Antibody variants against the ERV/ALR domain of rat sulfhydryl oxidase 1

A tryptophan on a helix is the landmark of this site on the ERV/ALR domain of rat sulfhydryl oxidase 1. The binder is an antibody Fv. Every structure and every effect on binding described here is predicted by computation, not measured.

Target sequence: SEPHFRGFPCSLWVLFHFLTVQAHRYSEAHPQEPADGQEVLQAMRSYVQSFFGCRDCANHFEQMAAASMHQVKSPSNAVLWLWTSHNRVNARLSGALSEDPQFPKVQW

Starting design: VH: QITLKESGPTLVKPTQTLTLTCTFSGFSLANLPIAPSWIRQPPGKALEWLALILGDDFKLNNPSLKSRLTVTKDTSKNQVVLTMTNMDPVDTATYYCARGYGGLYFDYWGQGTLVTVSS VL: DIQMTQSPSSLSTSVGDRVTITCRASQGIDNNLAWYQQKPGKAPKLLIYEATSLQSGVASRFSGSGSGTDFTFTISSLQPEDVATYFCQQYDSAHTTFGQGTKLEIK

Here is the predicted structure of the unmutated complex.
């Protein structure tokens, strides 16, 4: 197994999900301002690559983003993309968590 | 064992409102990040996605039906509820609840309930 | 909306034969495609997700291929229990849509 492998802190996931949901709500309230959902996700991607200390976690997030983030075409797609990405991280860490009990995953 | 079960009326008159409940067993809606969905299938026709709910605050409805659909979640009862207004005979279909875990594809489905709309 | 067109609409073939069903999307959907099996009176069963990935517990004779707009579902050697309707689903957009289905029968 990978030593010291840990997922994102639950507070970071909460913030990320909050931001995508708020961007969706803003888009609903301002239908004359077209949005593609990329602004929040690109900011998250940049933050993770620049500042997140777990480089295995950051690389995994970048791999998911490189593979599919371009497919996000609306704020509602961004909410669902982040949801799907979070579920993939939780599935990946299930085996690792059996070997590292100090980082339980928070349900969304 | 994860199971989903639809419940509600099987016969509805035109113009009435349909309310269907999906009860989840084998996991808690409060504990897993899932996006329950409602899907219907008219007899002999393709499946049609209706709506989903994620958390308390994020809901999406099929655009062609959006003003007719309301989806809500009651985590204390482990249930998701679909309300569809102004029913018409063309809405006769088997209604399924399903969950999407991992993506927007559906790994668990309820058995479905046939709702007939007729006078 | 993204339209999914399946072909053929029905198919009759023999036990042991290779079965091929196709789906075409009206626009590119990358690999955001799933395949389902539905037997009469039953709920759909997920077989393939992400165009090529086999769902846990699904027999290895089922497979999927393709990306973009053209996708193929294959049964390598048809078994009697495979009589069903098969359909695809795109989930590239939040408004997911399904193909109209292919009814598979055995001669």
């Amino acid at each position: 197994s990978e030593p010291h492998f840990r997922g994102f802190p639950c507070s970071l996931w909460v913030l990320f999900h909050f931001l995508t949901v708020q961007a969706h709500r803003y888009s609903e309230a301002h239908p004359q301002e077209p949005a593609d959902g990329q602004e929040v996700l690109q900011a998250m991607r940049s933050y993770v690559q620049s500042f997140f200390g777990c480089r295995d976690c950051a690389n995994h997030f970048e791999q998911m983003a490189a593979a599919s983030m371009h497919q996000v075409k609306s704020p509602s797609n961004a909410v669902l993309w982040l949801w799907t990405s979070h579920n993939r991280v939780n599935a990946r860490l299930s085996g690792a968590l059996s070997e590292d009990p100090q980082f339980p995953k928070v349900q969304w | 064992q994860i199971t989903l079960k639809e419940s509600g009326p099987t016969l509805v008159k035109p113009t009435q409102t349909l309310t269907l409940t999906c009860t989840f067993s084998g996991f808690s809606l409060a504990n897993l990040p899932i996006a329950p969905s409602w899907i219907r299938q008219p007899p002999g026709k393709a499946l049609e996605w209706l709506a989903l709910i994620l958390g308390d605050d994020f809901k999406l409805n099929n655009p062609s039906l959006k003003s007719r659909l309301t989806v809500t979640k009651d985590t204390s009862k482990n249930q998701v509820v679909l309300t569809m207004t102004n029913m018409d005979p063309v809405d006769t279909a088997t209604y399924y609840c399903a969950r999407g875990y991992g993506g927007l594809y559906f790994d668990y489905w309820g058995q479905g309930t046939l709702v007939t709309v007729s006078s | 909306d993204i339209q999914m067109t399946q072909s053929p609409s029905s198919l009759s073939t023999s036990v042991g034969d290779r079965v091929t069903i196709t789906c075409r999307a009206s626009q590119g959907i990358d690999n955001n495609l799933a395949w389902y099996q539905q037997k009469p009176g039953k709920a759909p069963k997920l077989l393939i997700y992400e165009a090529t990935s086999l769902q846990s517990g699904v027999a290895s004779r089922f497979s999927g291929s393709g990306s973009g707009t053209d996708f193929t579902f294959t049964i390598s050697s048809l078994q009697p229990e495979d009589v069903a309707t098969y359909f695809c689903q795109q989930y590239d957009s939040a408004h997911t849509t399904f193909g109209q289905g292919t009814k598979l029968e055995i001669k």

Numbering runs sequentially along each chain. Antibody residues are marked heavy or light, and all others belong to the target. At the start, heavy Leu54 rests on the tryptophan, Trp83, and heavy Phe58 lies against His24, Ser76, Val79 and Leu80. Heavy Asp57 forms a salt bridge with Arg25, and the backbone of heavy Pro33 hydrogen-bonds to Asn87. This is the first working design.

Design 1 changes heavy Leu32 to Pro, heavy Asp56 to Asn and light Asp92 to Ser, and is predicted to bind about as well as the start. The asparagine, in CDR-H2, reaches Trp108, and the serine hydrogen-bonds to Gln71. The antibody shifts and loses the Arg25 salt bridge, which may cancel these gains.

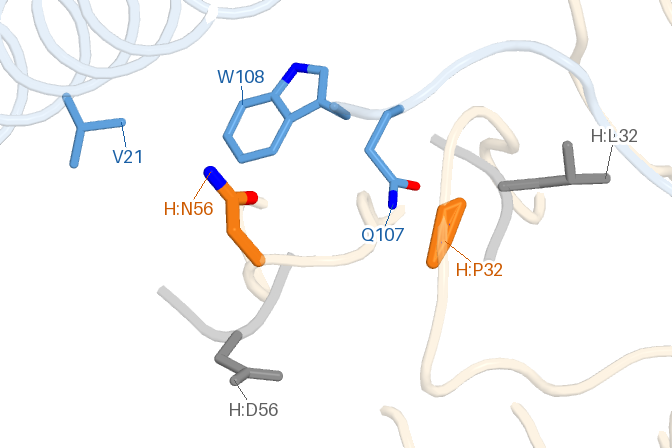
Heavy Leu32 to Pro and heavy Asp56 to Asn, old side chains gray and new ones orange, with target Val21, Gln107 and Trp108 in blue. Dashes in these pictures mark polar contacts in a single prediction; the description keeps to bonds found in a majority of the models.

Design 2, with heavy Ile34 to Phe and light Ser93 to Gln, leaves predicted binding essentially unchanged. The pose moves, but the ring only grazes Trp83, as the isoleucine does, and the glutamine hardly reaches Gln71 and Asn77.

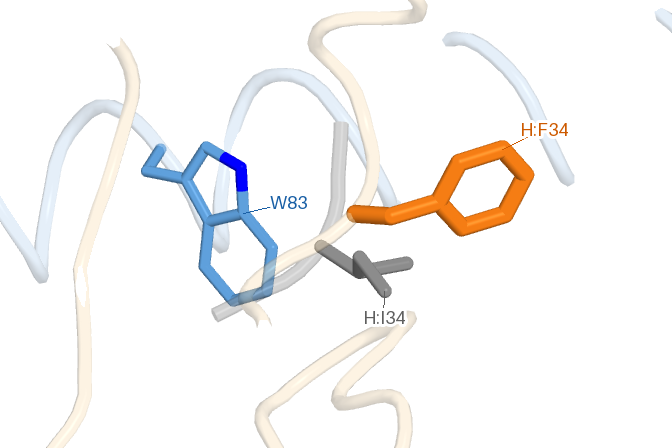
Heavy Ile34 to Phe beside target Trp83.

In design 3, heavy Asn31 to Ser and heavy Leu54 to Ile are predicted to make little difference. In a shifted pose the serine meets Phe103, while the isoleucine keeps Trp83 and adds Trp108. Either branched hydrophobic side chain seems able to cover the indole.

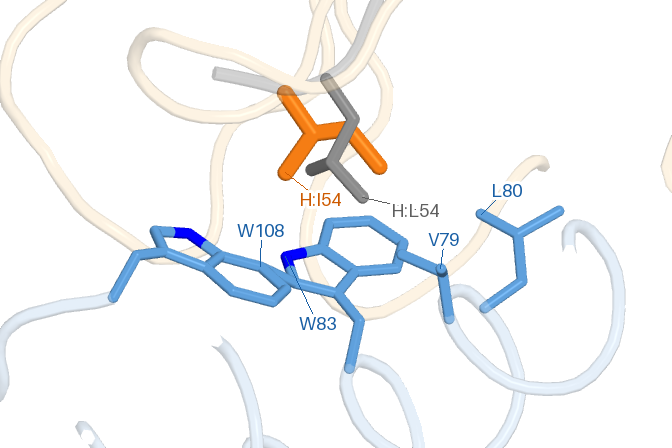
Heavy Leu54 to Ile among target Val79, Leu80, Trp83 and Trp108.

Design 4 combines heavy Asn31 to Ser, heavy Gly100 to Lys and heavy Tyr101 to Glu, and is predicted to bind worse. Neither new charge in CDR-H3 finds a partner: the lysine skims Trp83, and the glutamate lacks even the tyrosine's faint contact with Asn87. The antibody also moves and breaks the Arg25 salt bridge, another possible cost.

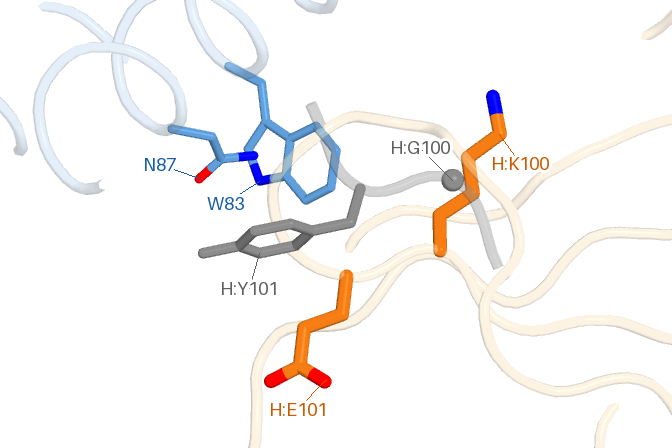
Heavy Gly100 to Lys and heavy Tyr101 to Glu near target Trp83 and Asn87.

Design 5 combines heavy Pro33 to Glu with light Gln27 to Trp, and is predicted to bind better. As the pose shifts, the CDR-H1 position trades its backbone hydrogen bond to Asn87 for a bond to Asn90, whose amide can donate to a carboxylate. Light position 27 has no lasting contact before or after, so the glutamate is the likelier cause, though it is not tested alone. This becomes the working design.

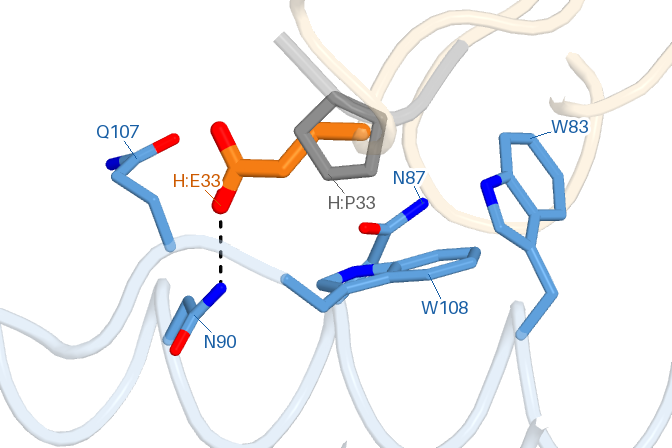
Heavy Pro33 to Glu with target Trp83, Asn87 and Asn90.

Heavy Glu33 to Arg and heavy Ala35 to Leu, in design 6, are predicted to impair binding. The arginine leaves Asn90 for Leu97 and Gln102, while the leucine sits on Trp83 as the alanine does. The antibody moves, and the loss of other hydrophobic contacts with Leu80, Trp83 and Trp108 may explain the decline.

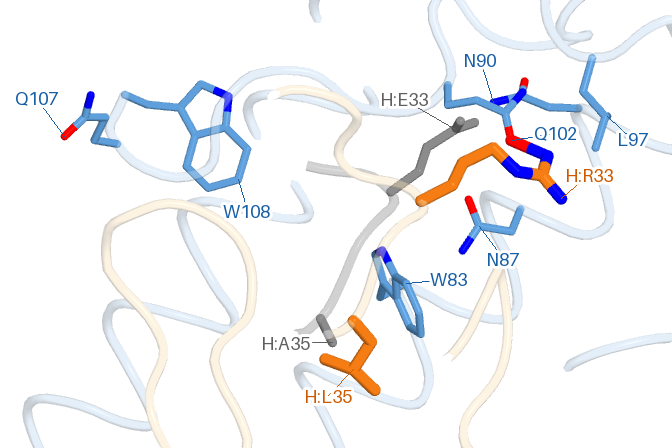
Heavy Glu33 to Arg and heavy Ala35 to Leu with target Trp83, Asn90, Leu97 and Gln102.

Design 7 takes heavy Asp57 to Leu, heavy Tyr101 to Glu and heavy Leu104 to Met. It is predicted to bind worse. The new leucine engages Arg25 and the methionine adds Leu80, but the glutamate has no stable contact. Two hydrogen bonds disappear, from the heavy Gly102 backbone to Asn87 and from light Asn32 to Arg88, and the extra packing apparently does not compensate.

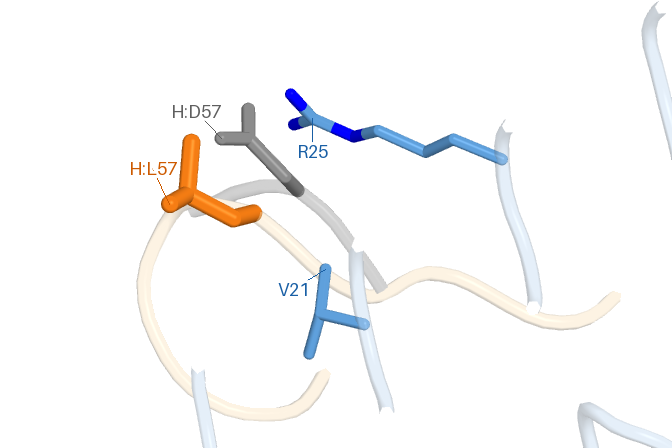
Heavy Asp57 to Leu near target Val21 and Arg25.

With heavy Gly102 to Ile and heavy Leu104 to Met, design 8 is predicted to bind far worse. No reliable complex emerges, so there are no new contacts to read. In the working design the glycine backbone bonds to Asn87 and the leucine lies on Trp83. A branched side chain may block that close backbone approach, although the methionine could share the blame.

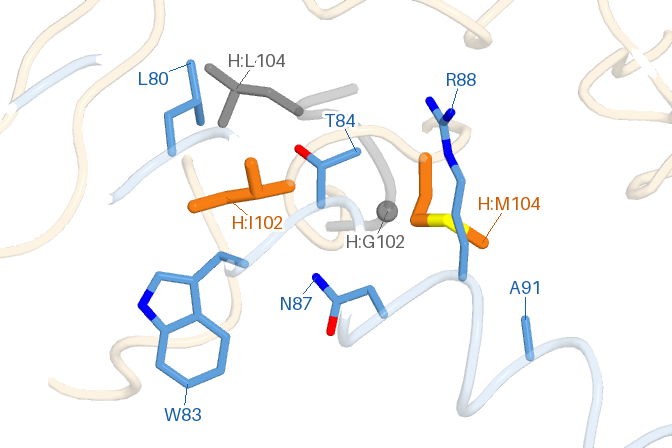
Heavy Gly102 to Ile and heavy Leu104 to Met with target Leu80, Trp83, Thr84 and Asn87.

Design 9 brings heavy Ile34 to Ser, heavy Leu52 to Phe and light Ala94 to His, which together are predicted to impair binding. The serine and histidine stay marginal, like the residues they replace. The new phenylalanine loses the leucine's hold on Leu80, as does heavy Phe58. Heavy Leu54 picks up that contact, but perhaps not well enough.

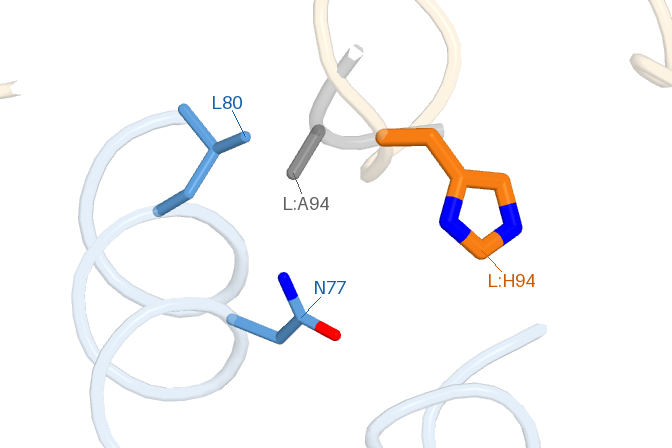
Light Ala94 to His near target Asn77 and Leu80.

Design 10, carrying heavy Asn31 to Leu and heavy Leu54 to Met, is predicted to bind worse. The leucine remains peripheral and the methionine keeps Trp83, so the cost may be indirect: the shifted pose separates heavy Glu33 from Asn90 and heavy Leu52 from Leu80.

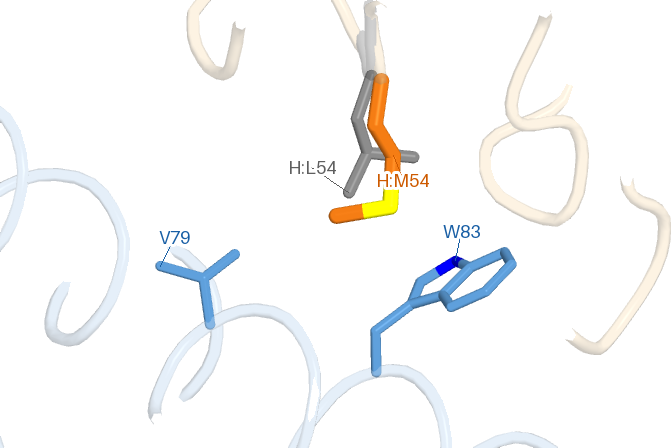
Heavy Leu54 to Met beside target Val79 and Trp83, with the old binder laid onto the new pose.

Design 11 brings heavy Leu32 to Pro, heavy Gly55 to Phe and heavy Gly100 to Met, which together are predicted to improve binding. Where glycine offers no contact, the CDR-H2 phenylalanine lies against His17, Trp83 and Trp108, an aromatic cluster well suited to another ring. The other two positions keep their contacts, so the ring probably matters most, though no design isolates it. Nearby, heavy Asp56 gains a hydrogen bond to His17. All three mutations enter the working design.

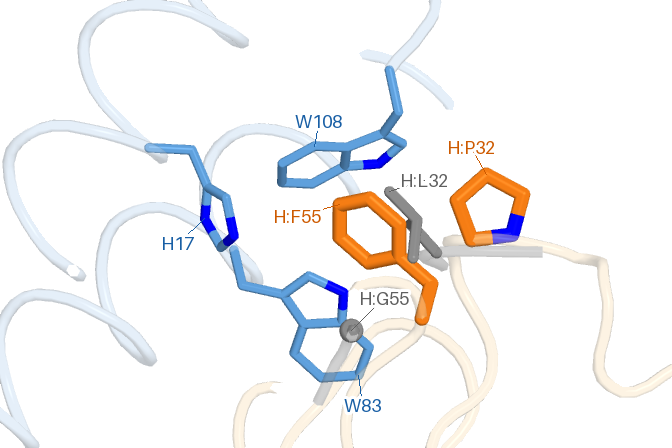
Heavy Leu32 to Pro and heavy Gly55 to Phe with target His17, Trp83 and Trp108.

Design 12 changes heavy Pro32 to Leu, heavy Glu33 to Lys and light Ala94 to Glu, and predicted binding holds level. The leucine makes the same contacts as the proline. The lysine gives up the Asn90 bond but lies along Asn87 and Trp108, and the new CDR-L3 glutamate hydrogen-bonds to Ser74 and Ser76, possibly offsetting that loss.

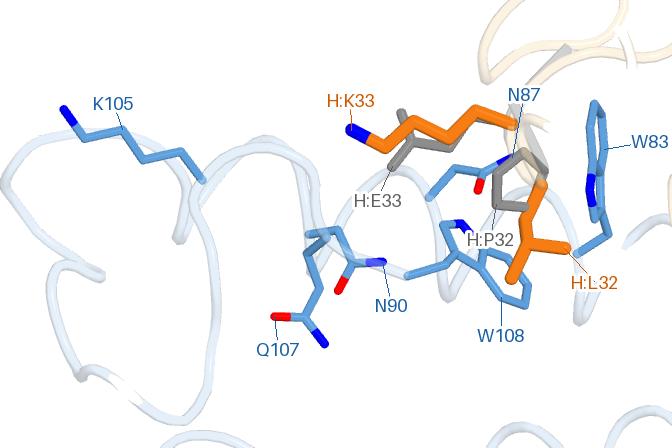
Heavy Glu33 to Lys and heavy Pro32 to Leu with target Trp83, Asn87, Asn90 and Trp108.

Heavy Glu33 to Val, light Asp30 to Val and light Ala94 to Ser make design 13, which is predicted to bind much like the working design. The valines exchange hydrogen bonds to Asn90, His70 and Gln71 for packing against Phe103, Ala67 and Ser68. The serine adds a bond to Ser76, and the trades appear to balance.

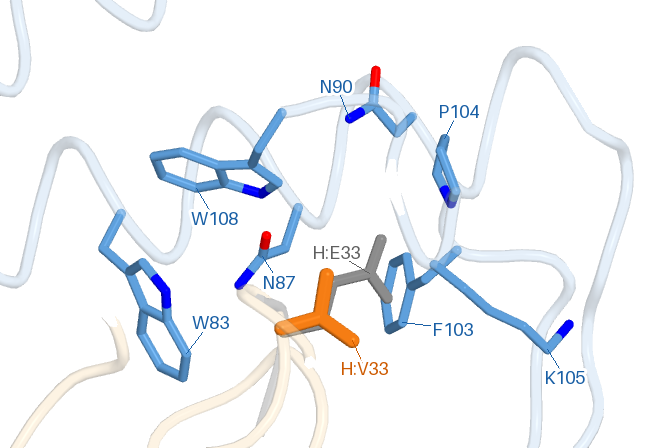
Heavy Glu33 to Val with target Asn87, Asn90 and Phe103.

Design 14 takes heavy Asp56 to Asn, light Asp92 to Ser and light Ser93 to Asp. It is predicted to bind better. The mutated residues do not explain why: the asparagine loses the His17 bond, and both light positions stay at the fringe near Asn77. Elsewhere heavy Met100 settles onto Trp83 and heavy Phe58 regains Ser76, suggesting an indirect effect. This becomes the working design.

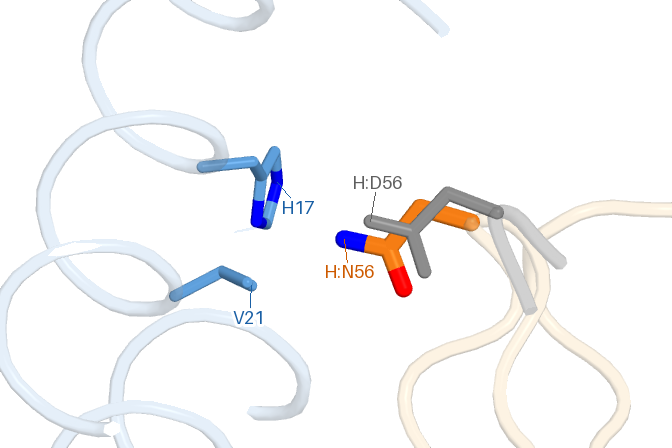
Heavy Asp56 to Asn near target His17 and Val21.

In design 15, heavy Glu33 to Tyr, heavy Leu60 to Phe and light Ser92 to His are predicted to impair binding. The tyrosine keeps the Asn90 bond and adds Pro104, the phenylalanine reaches Leu80, and the histidine closes on Gln71. However, heavy Leu52 leaves Leu80, heavy Met100 leaves Trp83 and light Ala94 leaves Ser76. The larger rings may gain their contacts at their neighbours' expense.

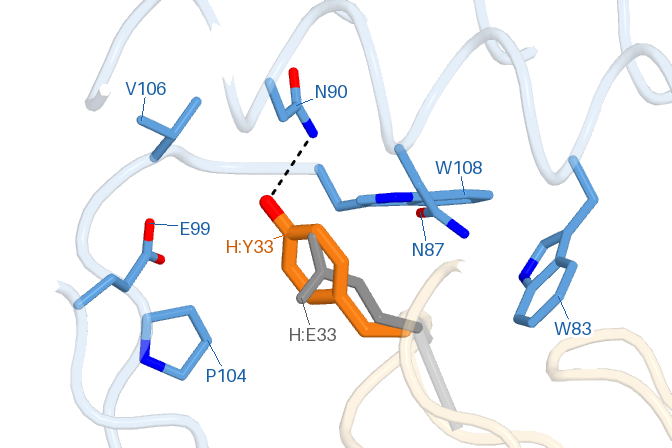
Heavy Glu33 to Tyr with target Asn87, Asn90, Pro104 and Trp108.

Design 14 is the best overall and is predicted to bind far better than the start. Its mutations give the heavy chain Pro32, Glu33, Phe55, Asn56 and Met100, and the light chain Trp27, Ser92 and Asp93.

Final design: VH: QITLKESGPTLVKPTQTLTLTCTFSGFSLANPEIAPSWIRQPPGKALEWLALILFNDFKLNNPSLKSRLTVTKDTSKNQVVLTMTNMDPVDTATYYCARMYGGLYFDYWGQGTLVTVSS VL: DIQMTQSPSSLSTSVGDRVTITCRASWGIDNNLAWYQQKPGKAPKLLIYEATSLQSGVASRFSGSGSGTDFTFTISSLQPEDVATYFCQQYSDAHTTFGQGTKLEIK

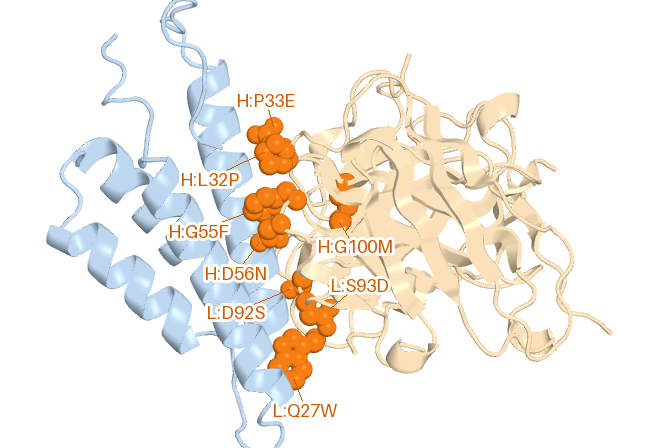
The final complex, target pale blue and antibody pale orange, with side chains that differ from the start as orange spheres.

The predictions favor a hydrophobic cover over target Leu80 and Trp83, made by leucines at heavy 52, 54 and 104, with alanine at heavy 35 and methionine at heavy 100. They favor an aromatic ring at heavy 55, among His17, Trp83 and Trp108, while another at heavy 58 lies against His24 and Val79. Polar contacts surround this core: the heavy Gly102 backbone with Asn87, heavy Glu33 with Asn90, light Asp30 and light Asn32 with Gln71, and light Glu50 with Arg88. Lysine or valine at heavy 33 is tolerated alongside other mutations.

The cautions all come from combined mutations, so none is firm for a single residue. The predictions most strongly disfavor bulk at heavy 102 paired with methionine at heavy 104. They also lean against arginine or tyrosine at heavy 33, glutamate at heavy 101, and swapping the core leucines for phenylalanine or methionine. Added contacts at the rim are not expected to repay a disturbed fit on Leu80 and Trp83.